Interviewer: The starting design is a 94-residue minibinder against a (2Fe-2S) ferredoxin domain-containing protein from Proteocatella.

Target: MVEVVICVGSSCHMKGSYRVVQTFKEMAQEHGVSDKINIKASFCMKNCVNGISTSVDGQLISGVNISNAPDRFLEFILPKAVSDNS

Starting design: DNARMTINALAMAVASGEPVTKEHMREHFLYAFIEYLRERGLSEKEVRREVRRRGREIAERVERRYDELMEKAKGMSEKEIEDYFFKKFLEIIN

Modelled complex:
């Protein structure tokens, strides 16, 4: 189970974190991995540097925004979702 | 759509056991109100006017109902919480 935590605090809300959340949910469905990914929201993750604060299995990934959320999912989340069963 | 997505962020936090305070709920219901107004076609100037005019009342309504909303949400799935909170959001802003 891949744990994805997305900041929904005030600063990240202004950057559109709710759209990033929806993009990740939609792509998990499209790739058939919804049951492999647990998407959580957090109100304070600190370090909102260069985008919306996001972590994958506890590791912060930088530069997440509405525009690149699909690429960030494909790069950081999907590979873990398809491989974590082993 | 953005208003519901904003409420969903709150529902996700509640469903996962993340601490959700009165302040968090108030802020997100106000954010959802802003998005709701935008979806209805209001200009940014009109949105600011409505928030100035109604924001305190909405915030007070949210705070008064916080305990009820959190108690009812116990045991609900994320989707159920989203539907419930969005229904209550619409009641609060009308």
């Amino acid at each position: 189970m891949v744990e994805v935590v997305i900041c929904v605090g005030s600063s990240c809300h202004m950057k559109g974190s709710y759209r990033v959340v929806q993009t990740f949910k939609e792509m998990a469905q499209e790739h058939g991995v919804s049951d492999k990914i647990n998407i959580k929201a957090s109100f304070c993750m600190k370090n909102c540097v260069n985008g919306i604060s996001t972590s994958v299995d506890g590791q912060l990934i930088s530069g997440v925004n509405i525009s690149n959320a699909p690429d960030r999912f494909l790069e950081f989340i999907l590979p873990k979702a398809v491989s974590d069963n082993s | 759509d953005n208003a519901r997505m904003t409420i969903n962020a709150l529902a996700m936090a509640v469903a996962s056991g993340e601490p959700v305070t009165k302040e968090h709920m108030r802020e997100h219901f106000l954010y959802a109100f802003i998005e709701y107004l935008r979806e209805r076609g209001l200009s940014e100037k009109e949105v600011r006017r409505e928030v100035r005019r109604r924001g305190r009342e909405i915030a007070e309504r949210v705070e008064r109902r916080y305990d009820e909303l959190m108690e009812k949400a116990k045991g609900m799935s994320e989707k159920e919480i989203e539907d419930y909170f969005f229904k209550k959001f619409l009641e609060i802003i009308n």

How does it sit?

Designer: Every structure and outcome here is computed, not measured. The binder's first helix lies across the target's Tyr18, Val21 and Lys25, reaching the strand around Lys40. Its second meets the target's Ser10, His13 and Phe43, and its fourth supplies a salt bridge to Lys25.

Interviewer: The first trial is A9V+E27H+E35T+E78R. Binder Ala9 touches target Val8, while binder Glu27, Glu35 and Glu78 make polar contacts with target Ser10, Tyr18 and Lys25, respectively. Would this variant be expected to bind less well?

Designer: Yes, less well, with no reliable pose. Arginine may repel target Lys25, but no edit can be singled out. The start remains the running best.

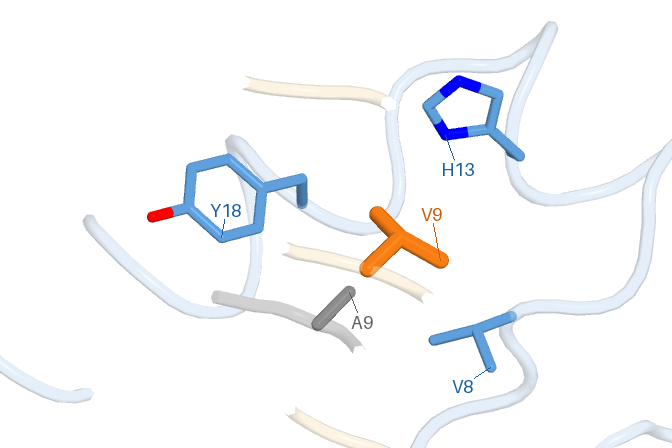
A9V near target Val8, His13 and Tyr18, with the old side chain gray, the new one orange and target residues blue. In every panel, a dashed line is a polar contact in that particular model; the text goes by what most predictions agree on, which may be fewer bonds.

Interviewer: A9D+E18A changes the same alanine, plus binder Glu18, a loop residue against target Ser42. Does predicted binding weaken or strengthen?

Designer: It weakens, and the placement is uncertain, so neither edit stays. Burying a charge beside target Val8 could be costly, though removing the glutamate may also matter.

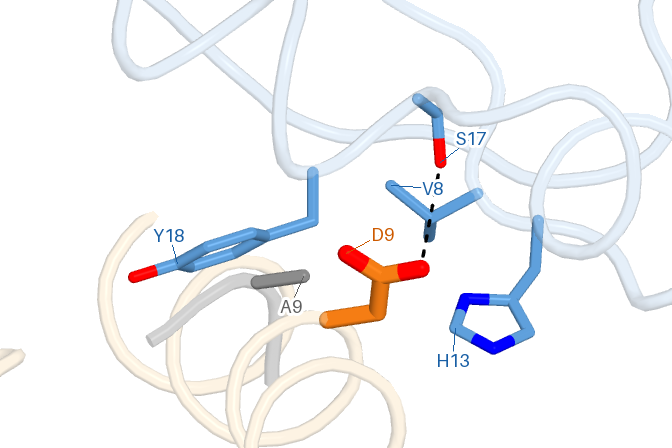
A9D near target Val8, His13, Ser17 and Tyr18.

Interviewer: In M5L+A9V, binder Met5 starts against target Tyr18, Arg19 and Gln22, and Ala9 against target Val8. Bad news for binding?

Designer: No, good news: predicted binding rises, making this the running best. Leu5 keeps target Tyr18 and Gln22 but leaves Arg19, while Val9 adds Tyr18. Binder Ser16 slips off target Lys40. The branched pair plausibly fits the tyrosine ring more snugly.

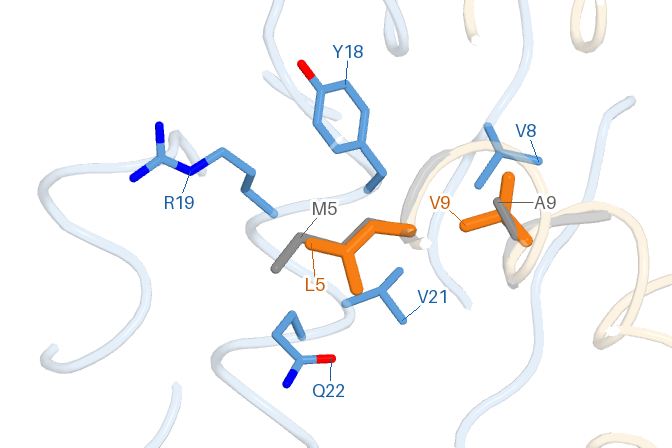
M5L+A9V with target Val8, Tyr18, Arg19, Val21 and Gln22.

Interviewer: E35S shortens the second-helix glutamate that hydrogen-bonds to target Tyr18. Should it count as a gain-of-binding variant?

Designer: Yes, it gains predicted binding and is carried forward. Ser35 makes no lasting target contact, so the contacts don't explain the gain.

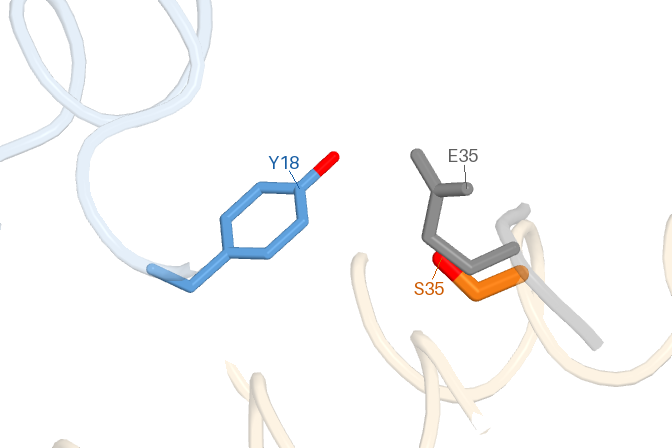
E35S beside target Tyr18.

Interviewer: Binder Asn8 hydrogen-bonds to target Lys25. Binder Tyr31 does so to target Ser10, and lies against His13 and Met14. True or false: N8D+Y31F would outperform the running best.

Designer: True, by prediction, and both edits stay. Phe31 rests on target Ser10, His13 and Met14, suggesting the ring suffices without its hydroxyl. Asp8 lets go of target Lys25, which pairs with binder Glu82. Binder Val20 reaches target Phe43 and binder Ala13 reaches target Ala41, while binder Met12 loses target Lys40 and Ala41. The credit can't be divided.

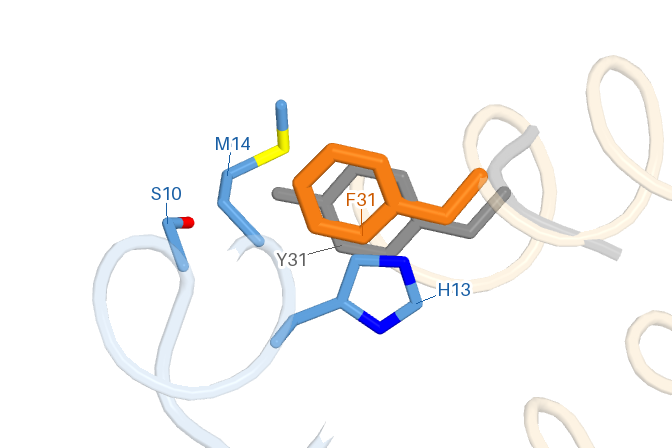
Y31F with target Ser10, His13 and Met14.

Interviewer: Binder His28, in the second helix, hydrogen-bonds to the backbone of target Val8 and leans on Phe43. Is H28K worth it?

Designer: Not for binding; little change is expected, so it isn't kept. Lysine preserves both interactions, packs against target Val8 and hydrogen-bonds to His13. Burying its charge might offset those additions.

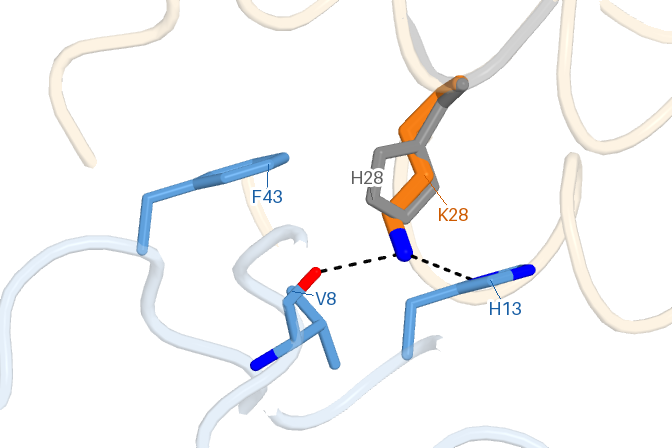
H28K with target Val8, His13 and Phe43.

Interviewer: L5Q replaces the leucine against target Tyr18 and Gln22. Would it bind less well than the running best?

Designer: Yes, less well in the prediction, so leucine stays. Gln5 keeps target Gln22 but loses Tyr18, probably because an amide covers the ring poorly. Contacts also shift elsewhere, with binder Asp8 replacing Glu82 at target Lys25.

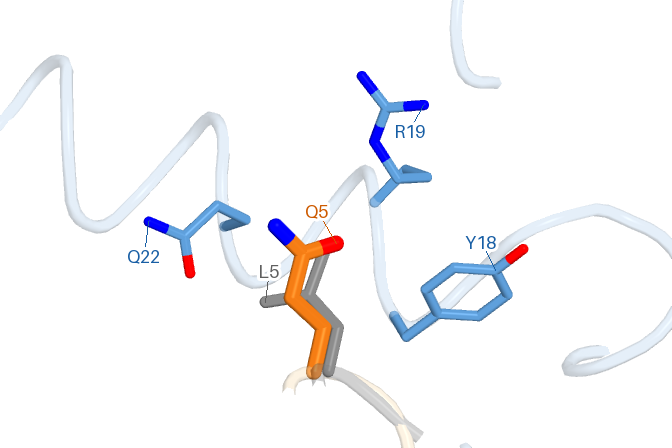
L5Q near target Tyr18, Arg19 and Gln22.

Interviewer: Binder Asn2 currently touches target Tyr18 and hydrogen-bonds to Arg19; His28 still holds target Val8 and Phe43. Does N2L+H28R weaken or strengthen binding?

Designer: It weakens predicted binding greatly, leaves no dependable pose and is dropped. Leucine cannot make asparagine's side-chain hydrogen bond, and arginine's broad tip may not fit where lysine does. Either could be responsible.

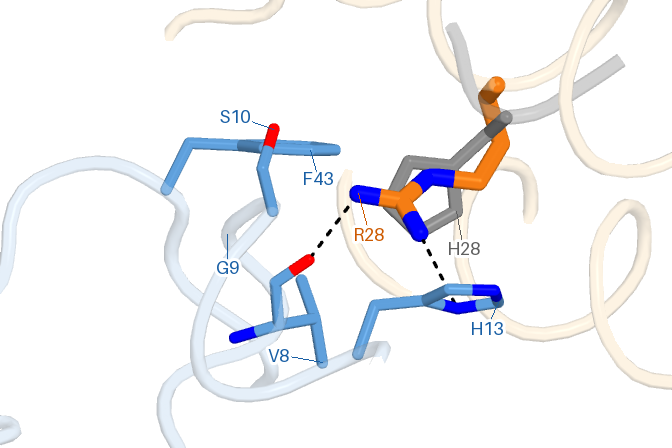
H28R near target Val8, Gly9, Ser10, His13 and Phe43.

Interviewer: Binder Met12 nestles against target Val21, Lys25 and Ile39, and Phe31 covers target Ser10, His13 and Met14. Is M12Y+F31N bad news?

Designer: Yes, predicted binding suffers badly, with no convincing placement, so neither stays. Tyrosine may crowd the site that flexible methionine fills, while asparagine gives up the ring's broad surface.

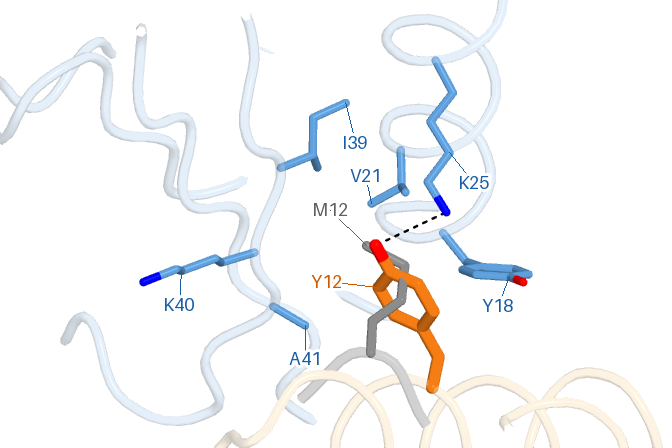
M12Y near target Tyr18, Val21, Lys25, Ile39, Lys40 and Ala41.

Interviewer: D1S+D8N+E23R+H28K changes three binder residues without steady target contacts, plus the histidine at target Val8 and Phe43. Should it be considered a gain-of-binding variant?

Designer: Yes, it gains predicted binding and becomes the running best. Asn8 again hydrogen-bonds to target Lys25, Lys28 repeats its earlier contacts, and Met12 regains target Lys40 and Ala41. The binder's Val20 and Glu82 contacts fade, and Ser1 and Arg23 make no steady ones. H28K alone was neutral, so the gain presumably needs at least one of its companions.

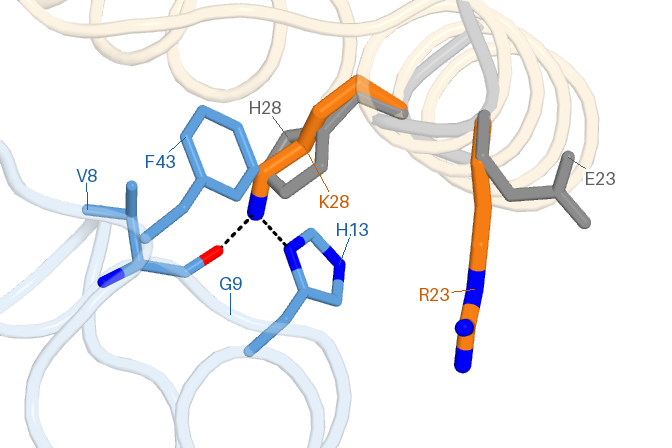
H28K+E23R, shown with target Val8, Gly9, His13 and Phe43.

Interviewer: Binder Asn2 touches target Tyr18, Met12 spans target Val21 to Ala41, Phe31 covers target Met14 and its neighbours, and Glu78 pairs with target Lys25. True or false: N2R+M12Q+F31Y+E78L would outperform the running best.

Designer: False, it is predicted to underperform by far, without a trustworthy pose, and is set aside. Making position 12 polar and removing the salt bridge are plausible causes, but neither is isolated.

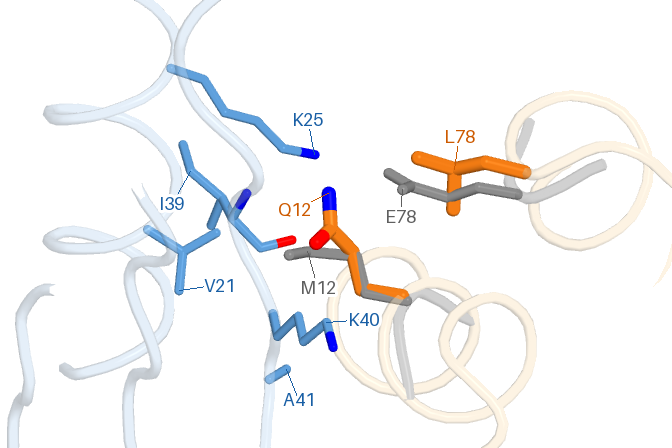
M12Q+E78L near target Val21, Lys25, Ile39, Lys40 and Ala41.

Interviewer: M12F+E27L changes that same methionine and the binder glutamate hydrogen-bonded to target Ser10. Worth it?

Designer: Probably not; binding is predicted to fall steeply, so both are dropped. Phe12 keeps methionine's partners, but Leu27 only grazes target Ser10. Binder Val9 loses target Val21 and binder Lys28 loses target Phe43, though Asn2 bonds to target Arg19 again. The lost hydrogen bond, or a rigid ring displacing its neighbours, could explain it.

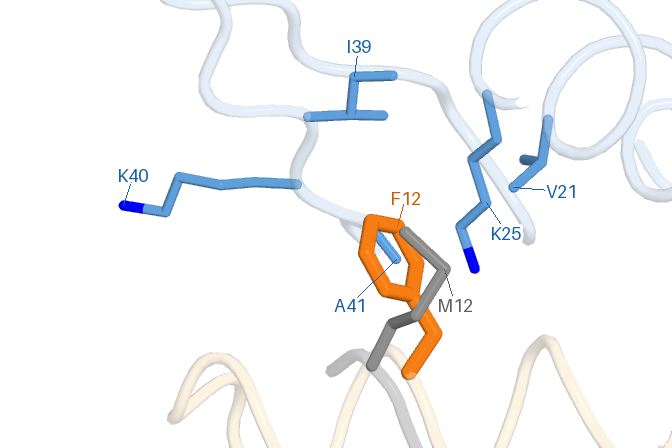
M12F with target Val21, Lys25, Ile39, Lys40 and Ala41.

Interviewer: Binder Leu5 meets target Tyr18 and Gln22, and binder His24 meets target Phe43. Would L5M+H24N bind less well?

Designer: No, about as well by prediction; the running best stands. Met5 keeps leucine's partners and adds target Arg19, while Asn24 and Val20 both touch target Phe43. Either hydrophobic residue seems workable at position 5, hinting that Val9 mattered in the earlier gain.

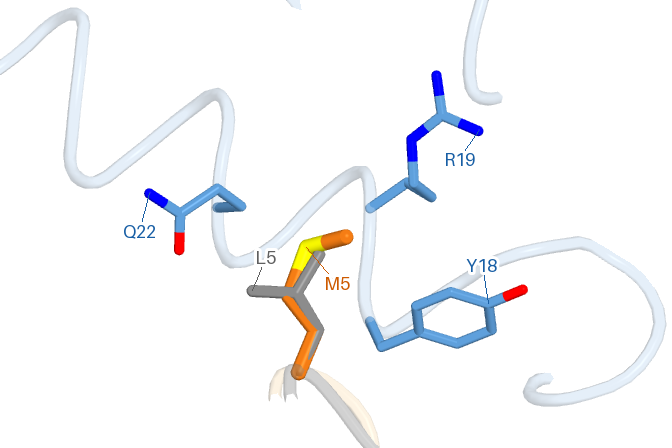
L5M with target Tyr18, Arg19 and Gln22.

Interviewer: E60R reverses a charge in the binder's third helix, which has no steady target contact there. Does it weaken or strengthen binding?

Designer: Neither; predicted binding is steady, and the edit isn't adopted. Arg60 also stays clear of the target, which probably explains the indifference.

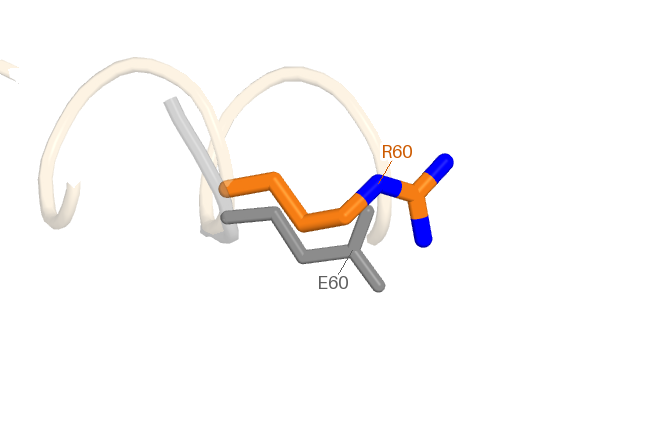
E60R, with no target residue close enough to draw.

Interviewer: Binder Leu10 lies against target Phe43, and Phe31 against target Ser10, His13 and Met14. Is L10E+F31Q bad news?

Designer: Yes, predicted binding suffers heavily and the pose is unresolved, so both go. Each edit makes a hydrophobic contact polar, likely making that surface costlier to bury.

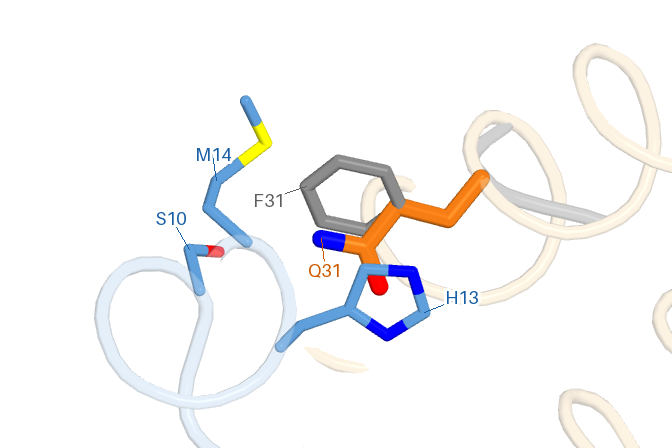
F31Q, with the variant laid onto the earlier design's pose, near target Ser10, His13 and Met14.

Interviewer: Binder Val20, in a loop, just brushes target Phe43, and Glu78 pairs with target Lys25. Should V20I+E78L count as a gain-of-binding variant?

Designer: No, it loses predicted binding and isn't kept. Ile20 settles against target Phe43, but Leu78 loses touch with the target. The extra packing apparently fails to repay the missing salt bridge.

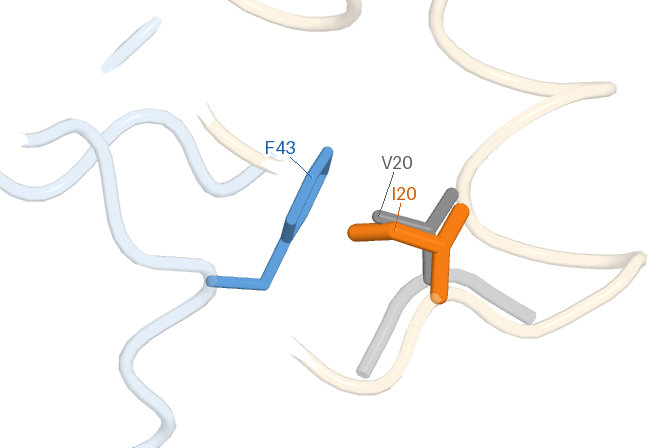
V20I beside target Phe43.

Interviewer: Binder Asn8 and Glu78 hold target Lys25, binder Ala13 touches target Phe43, and Lys28 engages target Val8, His13 and Phe43. True or false: N8G+A13N+K28L+E78K would outperform the running best.

Designer: False, it is predicted to do far worse, with no credible pose. It removes polar partners at both sites, and glycine may loosen the first helix, so the blame is uncertain.

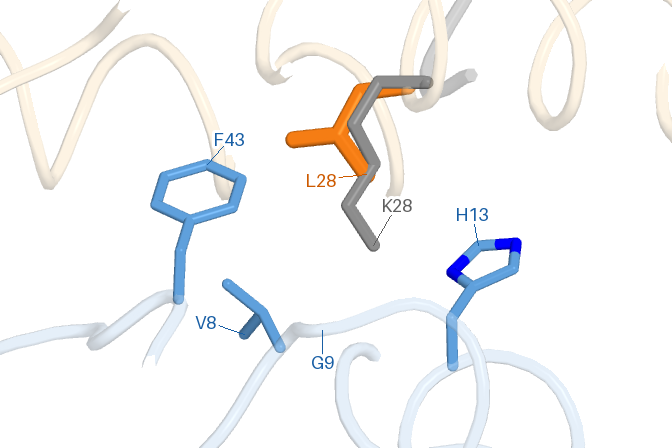
K28L near target Val8, Gly9, His13 and Phe43.

Interviewer: Which design is best overall?

Designer: The one carrying D1S+M5L+A9V+E23R+H28K+Y31F+E35S. It is predicted to bind far better than the start, with a confidently modelled interface.

Its sequence: SNARLTINVLAMAVASGEPVTKRHMREKFLFAFISYLRERGLSEKEVRREVRRRGREIAERVERRYDELMEKAKGMSEKEIEDYFFKKFLEIIN

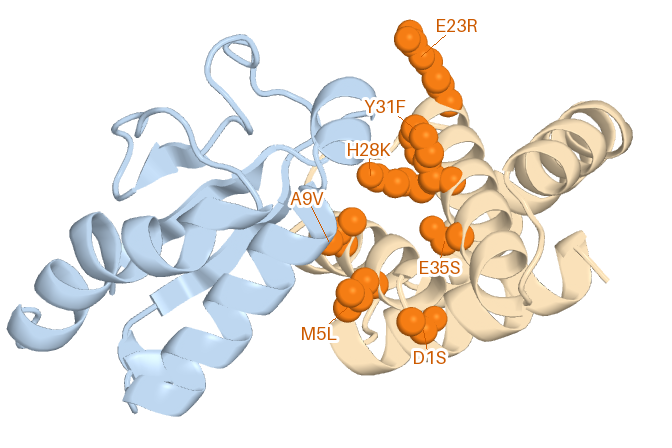
The whole final complex, with the target pale blue, the binder pale orange and side chains that differ from the start as orange spheres.

Interviewer: What does this target want from a binder?

Designer: The predictions favor hydrophobic packing along the binder's first helix: leucine or methionine at 5 and valine at 9 around target Tyr18, leucine at 10 against target Phe43, and flexible methionine at 12 between target Val21 and the strand. On the second helix, they favor phenylalanine at 31 over target His13 and Met14.

They also favor keeping particular polar partners: binder Glu27 for target Ser10, lysine or histidine at 28 for the target's Val8 backbone, and binder Asn8 and Glu78 for target Lys25. Binder position 35 needs no hydrogen bond to the target.

They disfavor glutamine at 5, charge at 9 or 10, rings or glutamine at 12, amides at 31 and losing the acid at 78. Apart from the first, those warnings come from combined edits, so each is tentative.